The target was a DUF2693 domain-containing protein from Prevotella sp.

Target sequence: MMSKTISIQTDESRRMMSSWTLELANWLMSEKDMTRREAFLKAHLVRRLLDGLGQGVVVFQYRKENGEIRQARGTLCPGVSEDFDHYEYKRDDSDAFSCADERGVYVYFDLDRRAFRSFAAWRLVEVITEN

Starting nanobody, numbered sequentially along the chain: QVQLVESGGGLVQAGGSLRLSCAASGFSISFSLSHWYRQAPGKEREWVAAINSGGSRTHYADSVKGRFTISRDNAKNTVYLQMNSLKPEDTAVYYCNVIDPFALDGKNFYWGQGTQVTVSS

The two are predicted to dock like this:
């Protein structure tokens, strides 16, 4: 494996069969100036959160744009919350939907706010519980 | 490029059945969550059914429970709504909604354009 071959293999993996985690990590390195180690740790943390949200309720923390740490209790799993299951999108928080179209920004249904909210991948701090 | 297209609607007599399809293109639904909604004339859009990415958890509005079944075929990139024992009050435009929590471009919410279901008495 020569240095030239390693570079070509990395580009091919990203172009042909990038895993979700690898693609997010590469984007974080490129666009958020993270080191390789930081980007991969963050991408794996985000992946763990999103997997958990699909399976049930997750308690997690992220930094808001204003710098404050928010602890959230969220889900994307049908059957765990009537508020989520019956959510009427006409009553969505416009900020959550506006942020959802931004790369690296992900949505969850906030059980305490009873509405969709979002967090930025590079601002995710911790996944506390995965119920 | 990225689309959800509903199909399978039509006119059916009360007591009949229809199967709606929601085919996704331009992204994979394998890790997505899906809902069906409907909107009758002059009414607000209402939630009908939900299914998780693996298909292991489903949930239904009380008005359709026992008559409608949501399902998915991830290999065909399609979500289904089997509607049995149809009633005139089921008449509506039916919409597919897909939530892709893993969208790398940040576009997490997709809506189809809808398919009309009309149930005659």
């Amino acid at each position: 494996m020569m240095s030239k071959t390693i570079s070509i293999q990395t580009d091919e993996s990203r172009r042909m069969m990038s895993s979700w985690t690898l693609e997010l990590a590469n984007w974080l390195m490129s666009e958020k100036d993270m080191t390789r180690r930081e980007a991969f740790l963050k991408a794996h943390l985000v992946r763990r959160l999103l997997d958990g949200l699909g399976q049930g309720v997750v308690v997690f923390q992220y930094r808001k744009e204003n710098g404050e740490i928010r602890q959230a209790r969220g889900t994307l799993c049908p059957g765990v919350s009537e508020d989520f299951d019956h959510y009427e999108y006409k009553r969505d928080d416009s900020d959550a939907f506006s942020c959802a179209d931004e790369r690296g920004v992900y949505v969850y249904f906030d059980l305490d706010r009873r509405a969709f909210r979002s967090f930025a991948a590079w601002r995710l701090v911790e996944v506390i519980t995965e119920n | 490029q990225v689309q959800l297209v509903e199909s399978g609607g039509g006119l059916v007599q009360a007591g009949g059945s229809l199967r709606l399809s929601c085919a996704a293109s331009g992204f994979s639904i394998s890790f997505s969550l899906s809902h069906w909604y409907r909107q009758a004339p002059g009414k607000e859009r209402e939630w009908v059914a939900a299914i998780n990415s693996g298909g292991s958890r489903t949930h239904y509005a009380d008005s359709v429970k026992g008559r409608f079944t949501i399902s998915r075929d991830n290999a065909k990139n399609t979500v289904y709504l089997q509607m049995n024992s149809l009633k005139p009050e089921d008449t509506a435009v039916y919409y597919c909604n897909v939530i892709d929590p893993f969208a790398l471009d940040g576009k997490n919410f997709y809506w189809g354009q809808g398919t009309q279901v009309t149930v005659s008495s």

All structures and effects on binding described here were computed, not measured.

## Mutant 1

The substitutions R57→Y/F102→L lowered predicted affinity relative to the starting design, the first parent. In CDR2, R57 had hydrogen-bonded to the backbone of target Q55 and contacted C77. In CDR3, F102 had rested against target W20, L50 and D51, with a backbone hydrogen bond to W20. The mutant could not be placed reliably, leaving the cause unresolved, and was discarded.

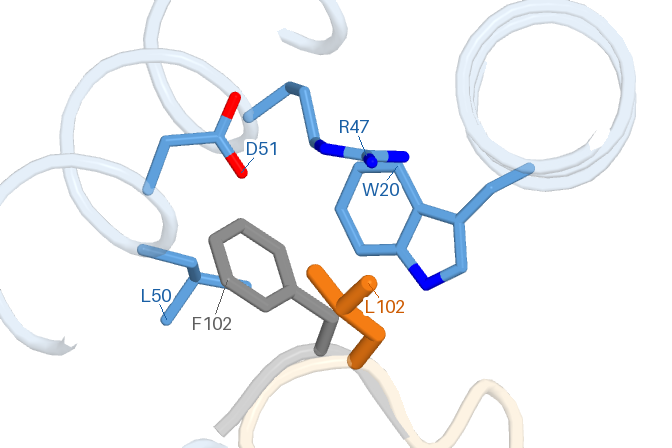
F102→L near target W20, R47, L50 and D51, with the old side chain gray, the new one orange and target residues blue. In every panel, a dashed line is a polar contact in that particular model; the text goes by what most predictions agree on, which may be fewer bonds.

## Mutant 2

P101→F/F102→W in CDR3 left predicted affinity essentially unchanged. F101 kept the contact with target L76 and added G54, while W102 retained its interactions with W20 and D51 but exchanged L50 for R47. Binder L33 lost its contact and R57 its hydrogen bond, possibly offsetting any benefit of the larger rings. The parent was retained.

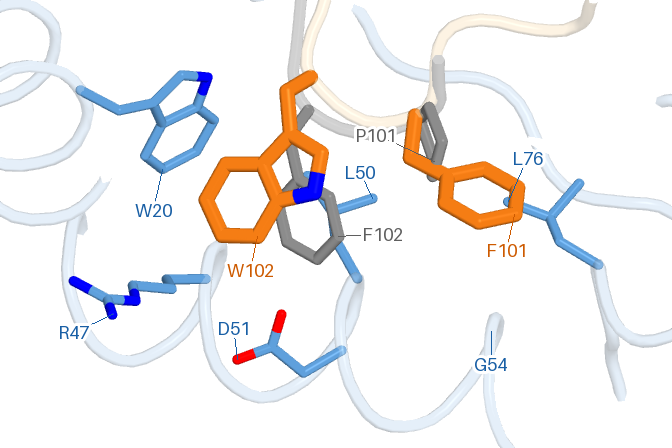
P101→F/F102→W with target W20, R47, L50, D51, G54 and L76.

## Mutant 3

N52→D/R57→S in CDR2 was neutral in the calculation and was not adopted. The shorter S57 and the acidic D52 made no persistent contacts, giving up those with target Q55, C77 and P78. The binder shifted, however, and its H35 and W47 met P78 instead, which may have compensated.

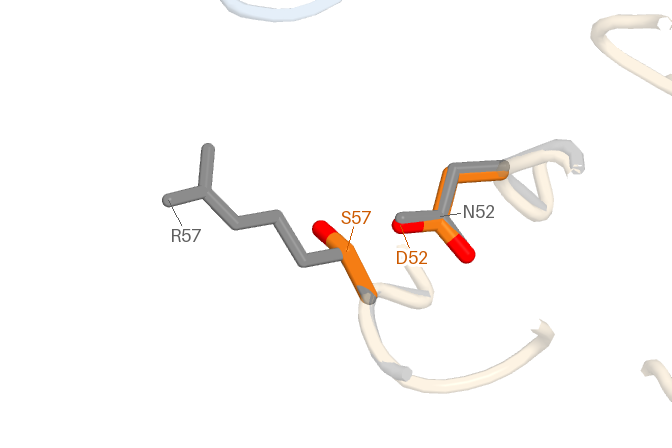
N52→D/R57→S, with the old binder superimposed on the new pose.

## Mutant 4

A103→W/L104→D in CDR3 was disfavored by the calculation and dropped. A103 had only grazed target Y106, whereas L104 had lain against W20 and E23. No dependable pose emerged. An aspartate near E23 could be repelled, and tryptophan may have been too bulky at 103.

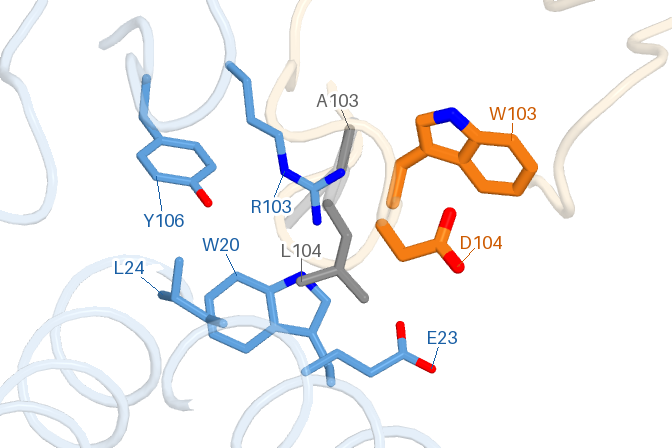
A103→W/L104→D with target W20, E23, L24, R103 and Y106.

## Mutant 5

I99→N/P101→R, also in CDR3, gave a predicted loss, so the parent stood. I99 had lightly touched target Y89 and F116, and P101 had contacted L76. The mutant's placement was uncertain, but polar or charged groups plausibly suited these hydrophobic neighbors poorly.

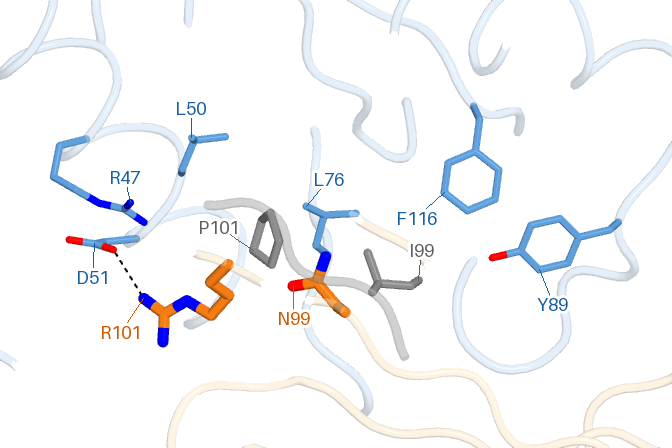
I99→N/P101→R with target R47, L50, D51, L76, Y89 and F116.

## Mutant 6

With S30→I/F102→Y, predicted affinity increased greatly. In CDR1, I30 reached target M16, where serine had made no lasting contact. Y102 preserved the interactions with target W20 and L50, added M17, and hydrogen-bonded to both the side chain and backbone of D51. Tyrosine probably suited this site by keeping a ring against the helices while offering a hydroxyl to the aspartate. The pair, whose contributions were not separated, became the parent.

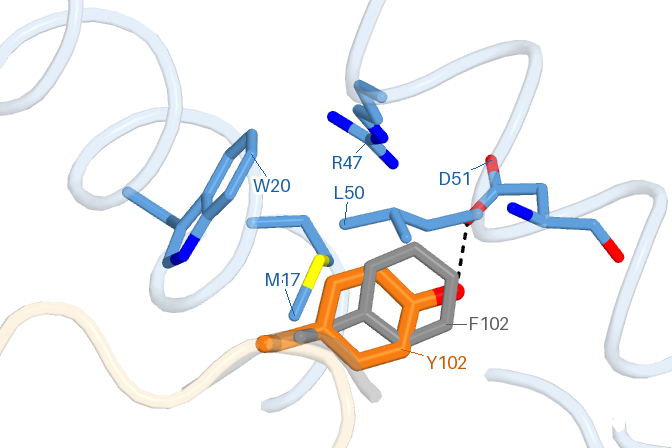
F102→Y with target M17, W20, R47, L50 and D51.

## Mutant 7

L33→Y/I99→T produced a large predicted loss and was discarded. In CDR1, L33 had nestled against target L76, P78 and F84, while I99 had brushed Y89 and F116. Tyrosine may have crowded the first patch, or threonine may have been too polar for the second. Without a credible pose, neither explanation could be checked.

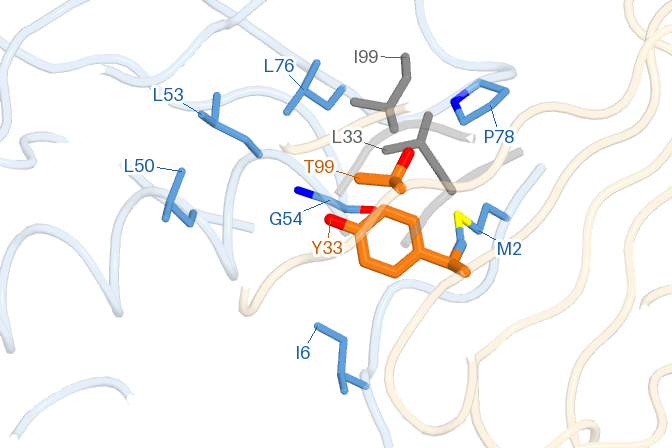
L33→Y/I99→T with target M2, I6, L50, L53, G54, L76 and P78.

## Mutant 8

I30→V/Y102→M was strongly disfavored by the calculation, and the parent was kept. The binding orientation became uncertain. Valine shortened the side chain facing target M16, and methionine offered neither a ring for W20 nor a hydroxyl for D51. The more drastic change at 102 seemed the likelier cause.

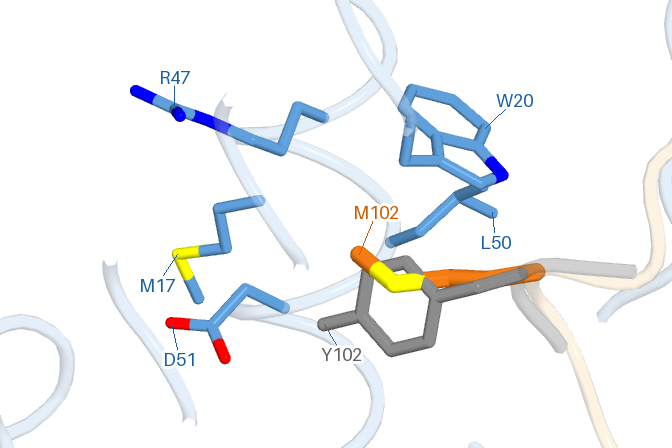
Y102→M with target M17, W20, R47, L50 and D51.

## Mutant 9

I30→R/F31→G in CDR1 had little effect on predicted affinity and was not carried forward. I30 had contacted target M16, and F31 had covered S13, M16 and M17. Neither replacement engaged the target consistently, and binder Y102 also lost M17. This helix patch therefore appeared dispensable, pointing indirectly to Y102 as the main source of the predicted gain in mutant 6.

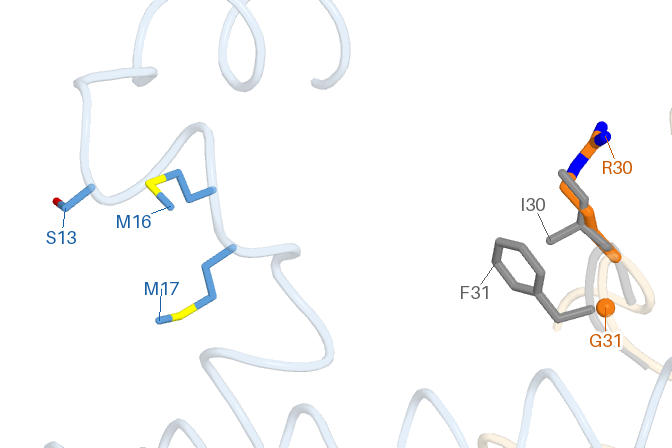
I30→R/F31→G with target S13, M16 and M17.

## Mutant 10

N97→L/L104→S in CDR3 yielded a predicted gain and became the parent. L97 made a firmer, hydrophobic contact with target Y89 than asparagine had. S104 left target W20 and E23 for G104 and Y106, hydrogen-bonding to the G104 backbone, and binder G106 formed a backbone hydrogen bond with target A100. These additions apparently outweighed lost interactions with target L76, F84 and the D51 backbone.

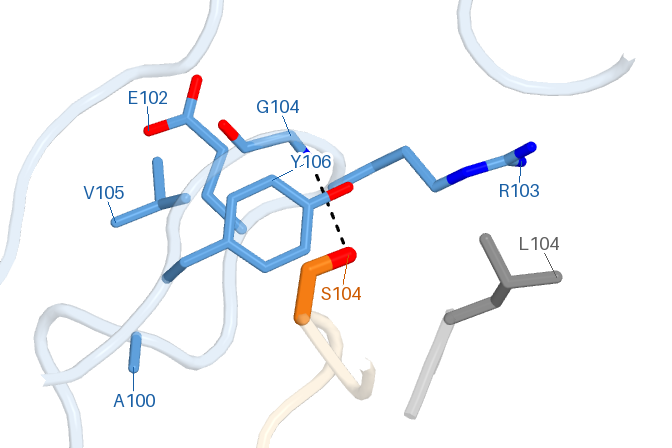
L104→S near target A100, E102, R103, G104, V105 and Y106, with the old binder superimposed on the new pose.

## Mutant 11

L97→N/N108→H was favored by the calculation and adopted. N108 had contacted only target V107. H108, in CDR3, added Y106 and a hydrogen bond to the V105 backbone, suggesting that a polar ring suited this strand. The restored N97 merely skimmed Y89, and S104 lost its firm contacts. Elsewhere, binder R45 hydrogen-bonded to the Y89 backbone, and contacts with target L76 and F84 returned.

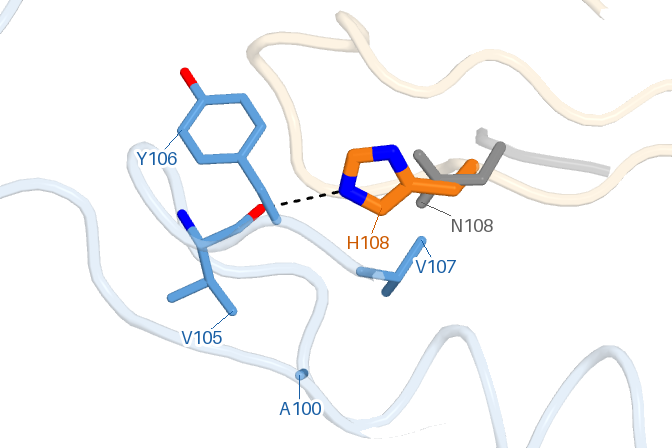
N108→H with target A100, V105, Y106 and V107.

## Mutant 12

Predicted affinity fell sharply with S28→V/Y102→L, which was set aside. Position 28 in CDR1 had no regular contact before or after. L102 touched target W20 and Y106 but lost M17, L50 and the hydrogen bonds to W20 and D51. The binder shifted, bringing its F31 onto target W20 and L50 and breaking the hydrogen bonds of R45 and H108. This suggested that tyrosine had helped anchor the pose.

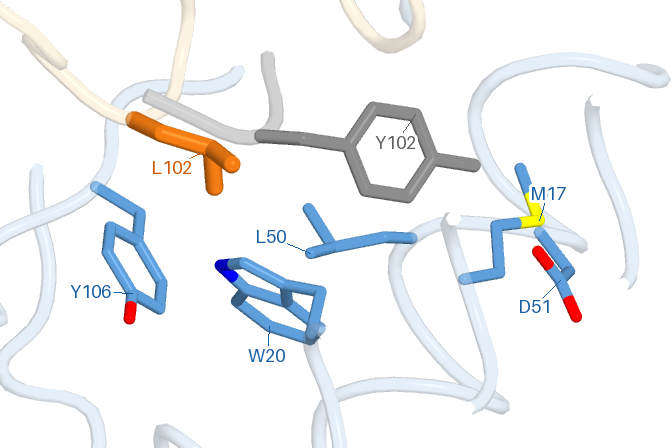
Y102→L with target M17, W20, L50, D51 and Y106.

## Mutant 13

R57→I/S104→L increased predicted affinity and replaced the parent. I57 contacted target P78, whereas arginine had contacted C77. S104 had by then only grazed target R103 and G104, while the restored leucine lay against W20, E23 and L24. Added hydrophobic contact at either site could have been responsible.

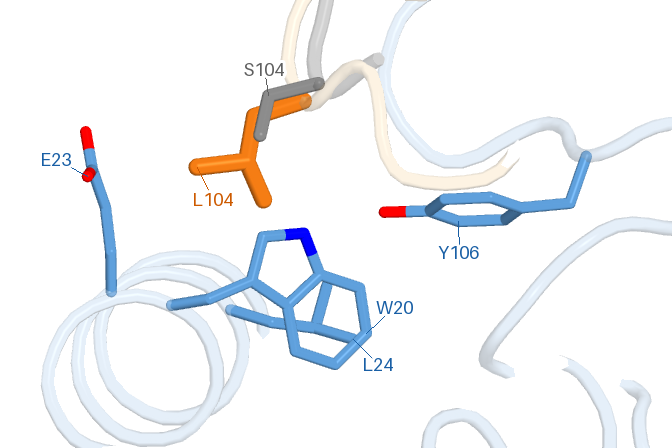
S104→L with target W20, E23, L24 and Y106.

## Mutant 14

F31→T/F109→V led to a predicted loss and was not kept. T31 retained just a faint contact with target M17. In CDR3, F109 had spanned target F97, A100, V107 and F116, but the smaller valine reached only F97. Because removal of F31 had been tolerated in mutant 9, the lost ring at 109 was the more probable cause.

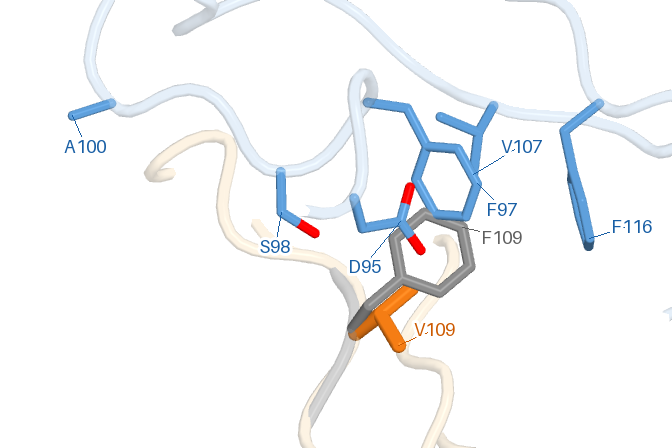
F109→V with target D95, F97, S98, A100, V107 and F116.

## Mutant 15

S28→G/Y102→N greatly decreased predicted affinity, leaving the parent in place. Glycine removed only a marginal contact with target M16. N102 kept its interactions with W20 and hydrogen-bonded to target R47, but lost M17, L50 and D51. A small polar side chain apparently could not stand in for the aromatic ring.

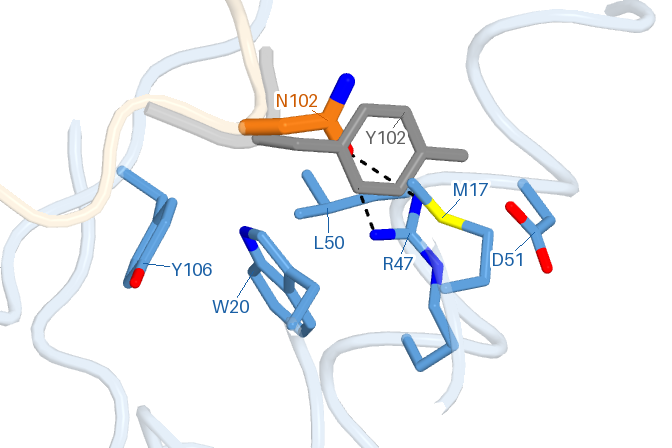
Y102→N with target M17, W20, R47, L50, D51 and Y106.

## Final design and target preferences

Mutant 13 was the best design overall. It carried S30→I/R57→I/F102→Y/N108→H, had a confidently modelled interface, and was strongly favored over the start by the calculation.

Final sequence: QVQLVESGGGLVQAGGSLRLSCAASGFSIIFSLSHWYRQAPGKEREWVAAINSGGSITHYADSVKGRFTISRDNAKNTVYLQMNSLKPEDTAVYYCNVIDPYALDGKHFYWGQGTQVTVSS

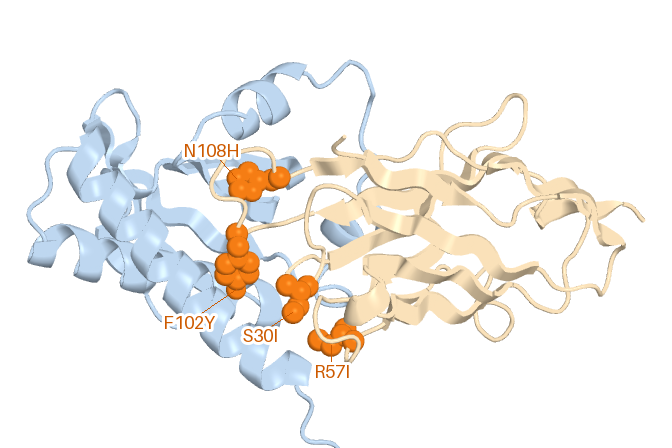
The final complex, with the target pale blue, the binder pale orange and side chains that differ from the start as orange spheres.

Although substitutions were always paired, the predictions most consistently favored an aromatic residue at binder position 102, particularly tyrosine, lying against target W20 and L50 and hydrogen-bonding to D51. They also favored phenylalanine at 109 against target F97, V107 and F116, and histidine at 108 along the V105–V107 strand. Hydrophobic L33, I57, I99 and P101 suited the surface around target L76, P78, F84 and F116. Leucine at 104 fitted beside target W20 and L24, though serine also appeared in a favored mutant. Framework Y37, W47 and W111 contacted the target's D85–Y89 segment but were never varied, whereas binder positions 30, 31 and 52 tolerated loss of contact.

The predictions argued chiefly against nonaromatic residues at 102. Less certainly, they disfavored a small residue at 109, polar residues at 99, tyrosine at 33, arginine at 101, and tryptophan at 103 combined with aspartate at 104.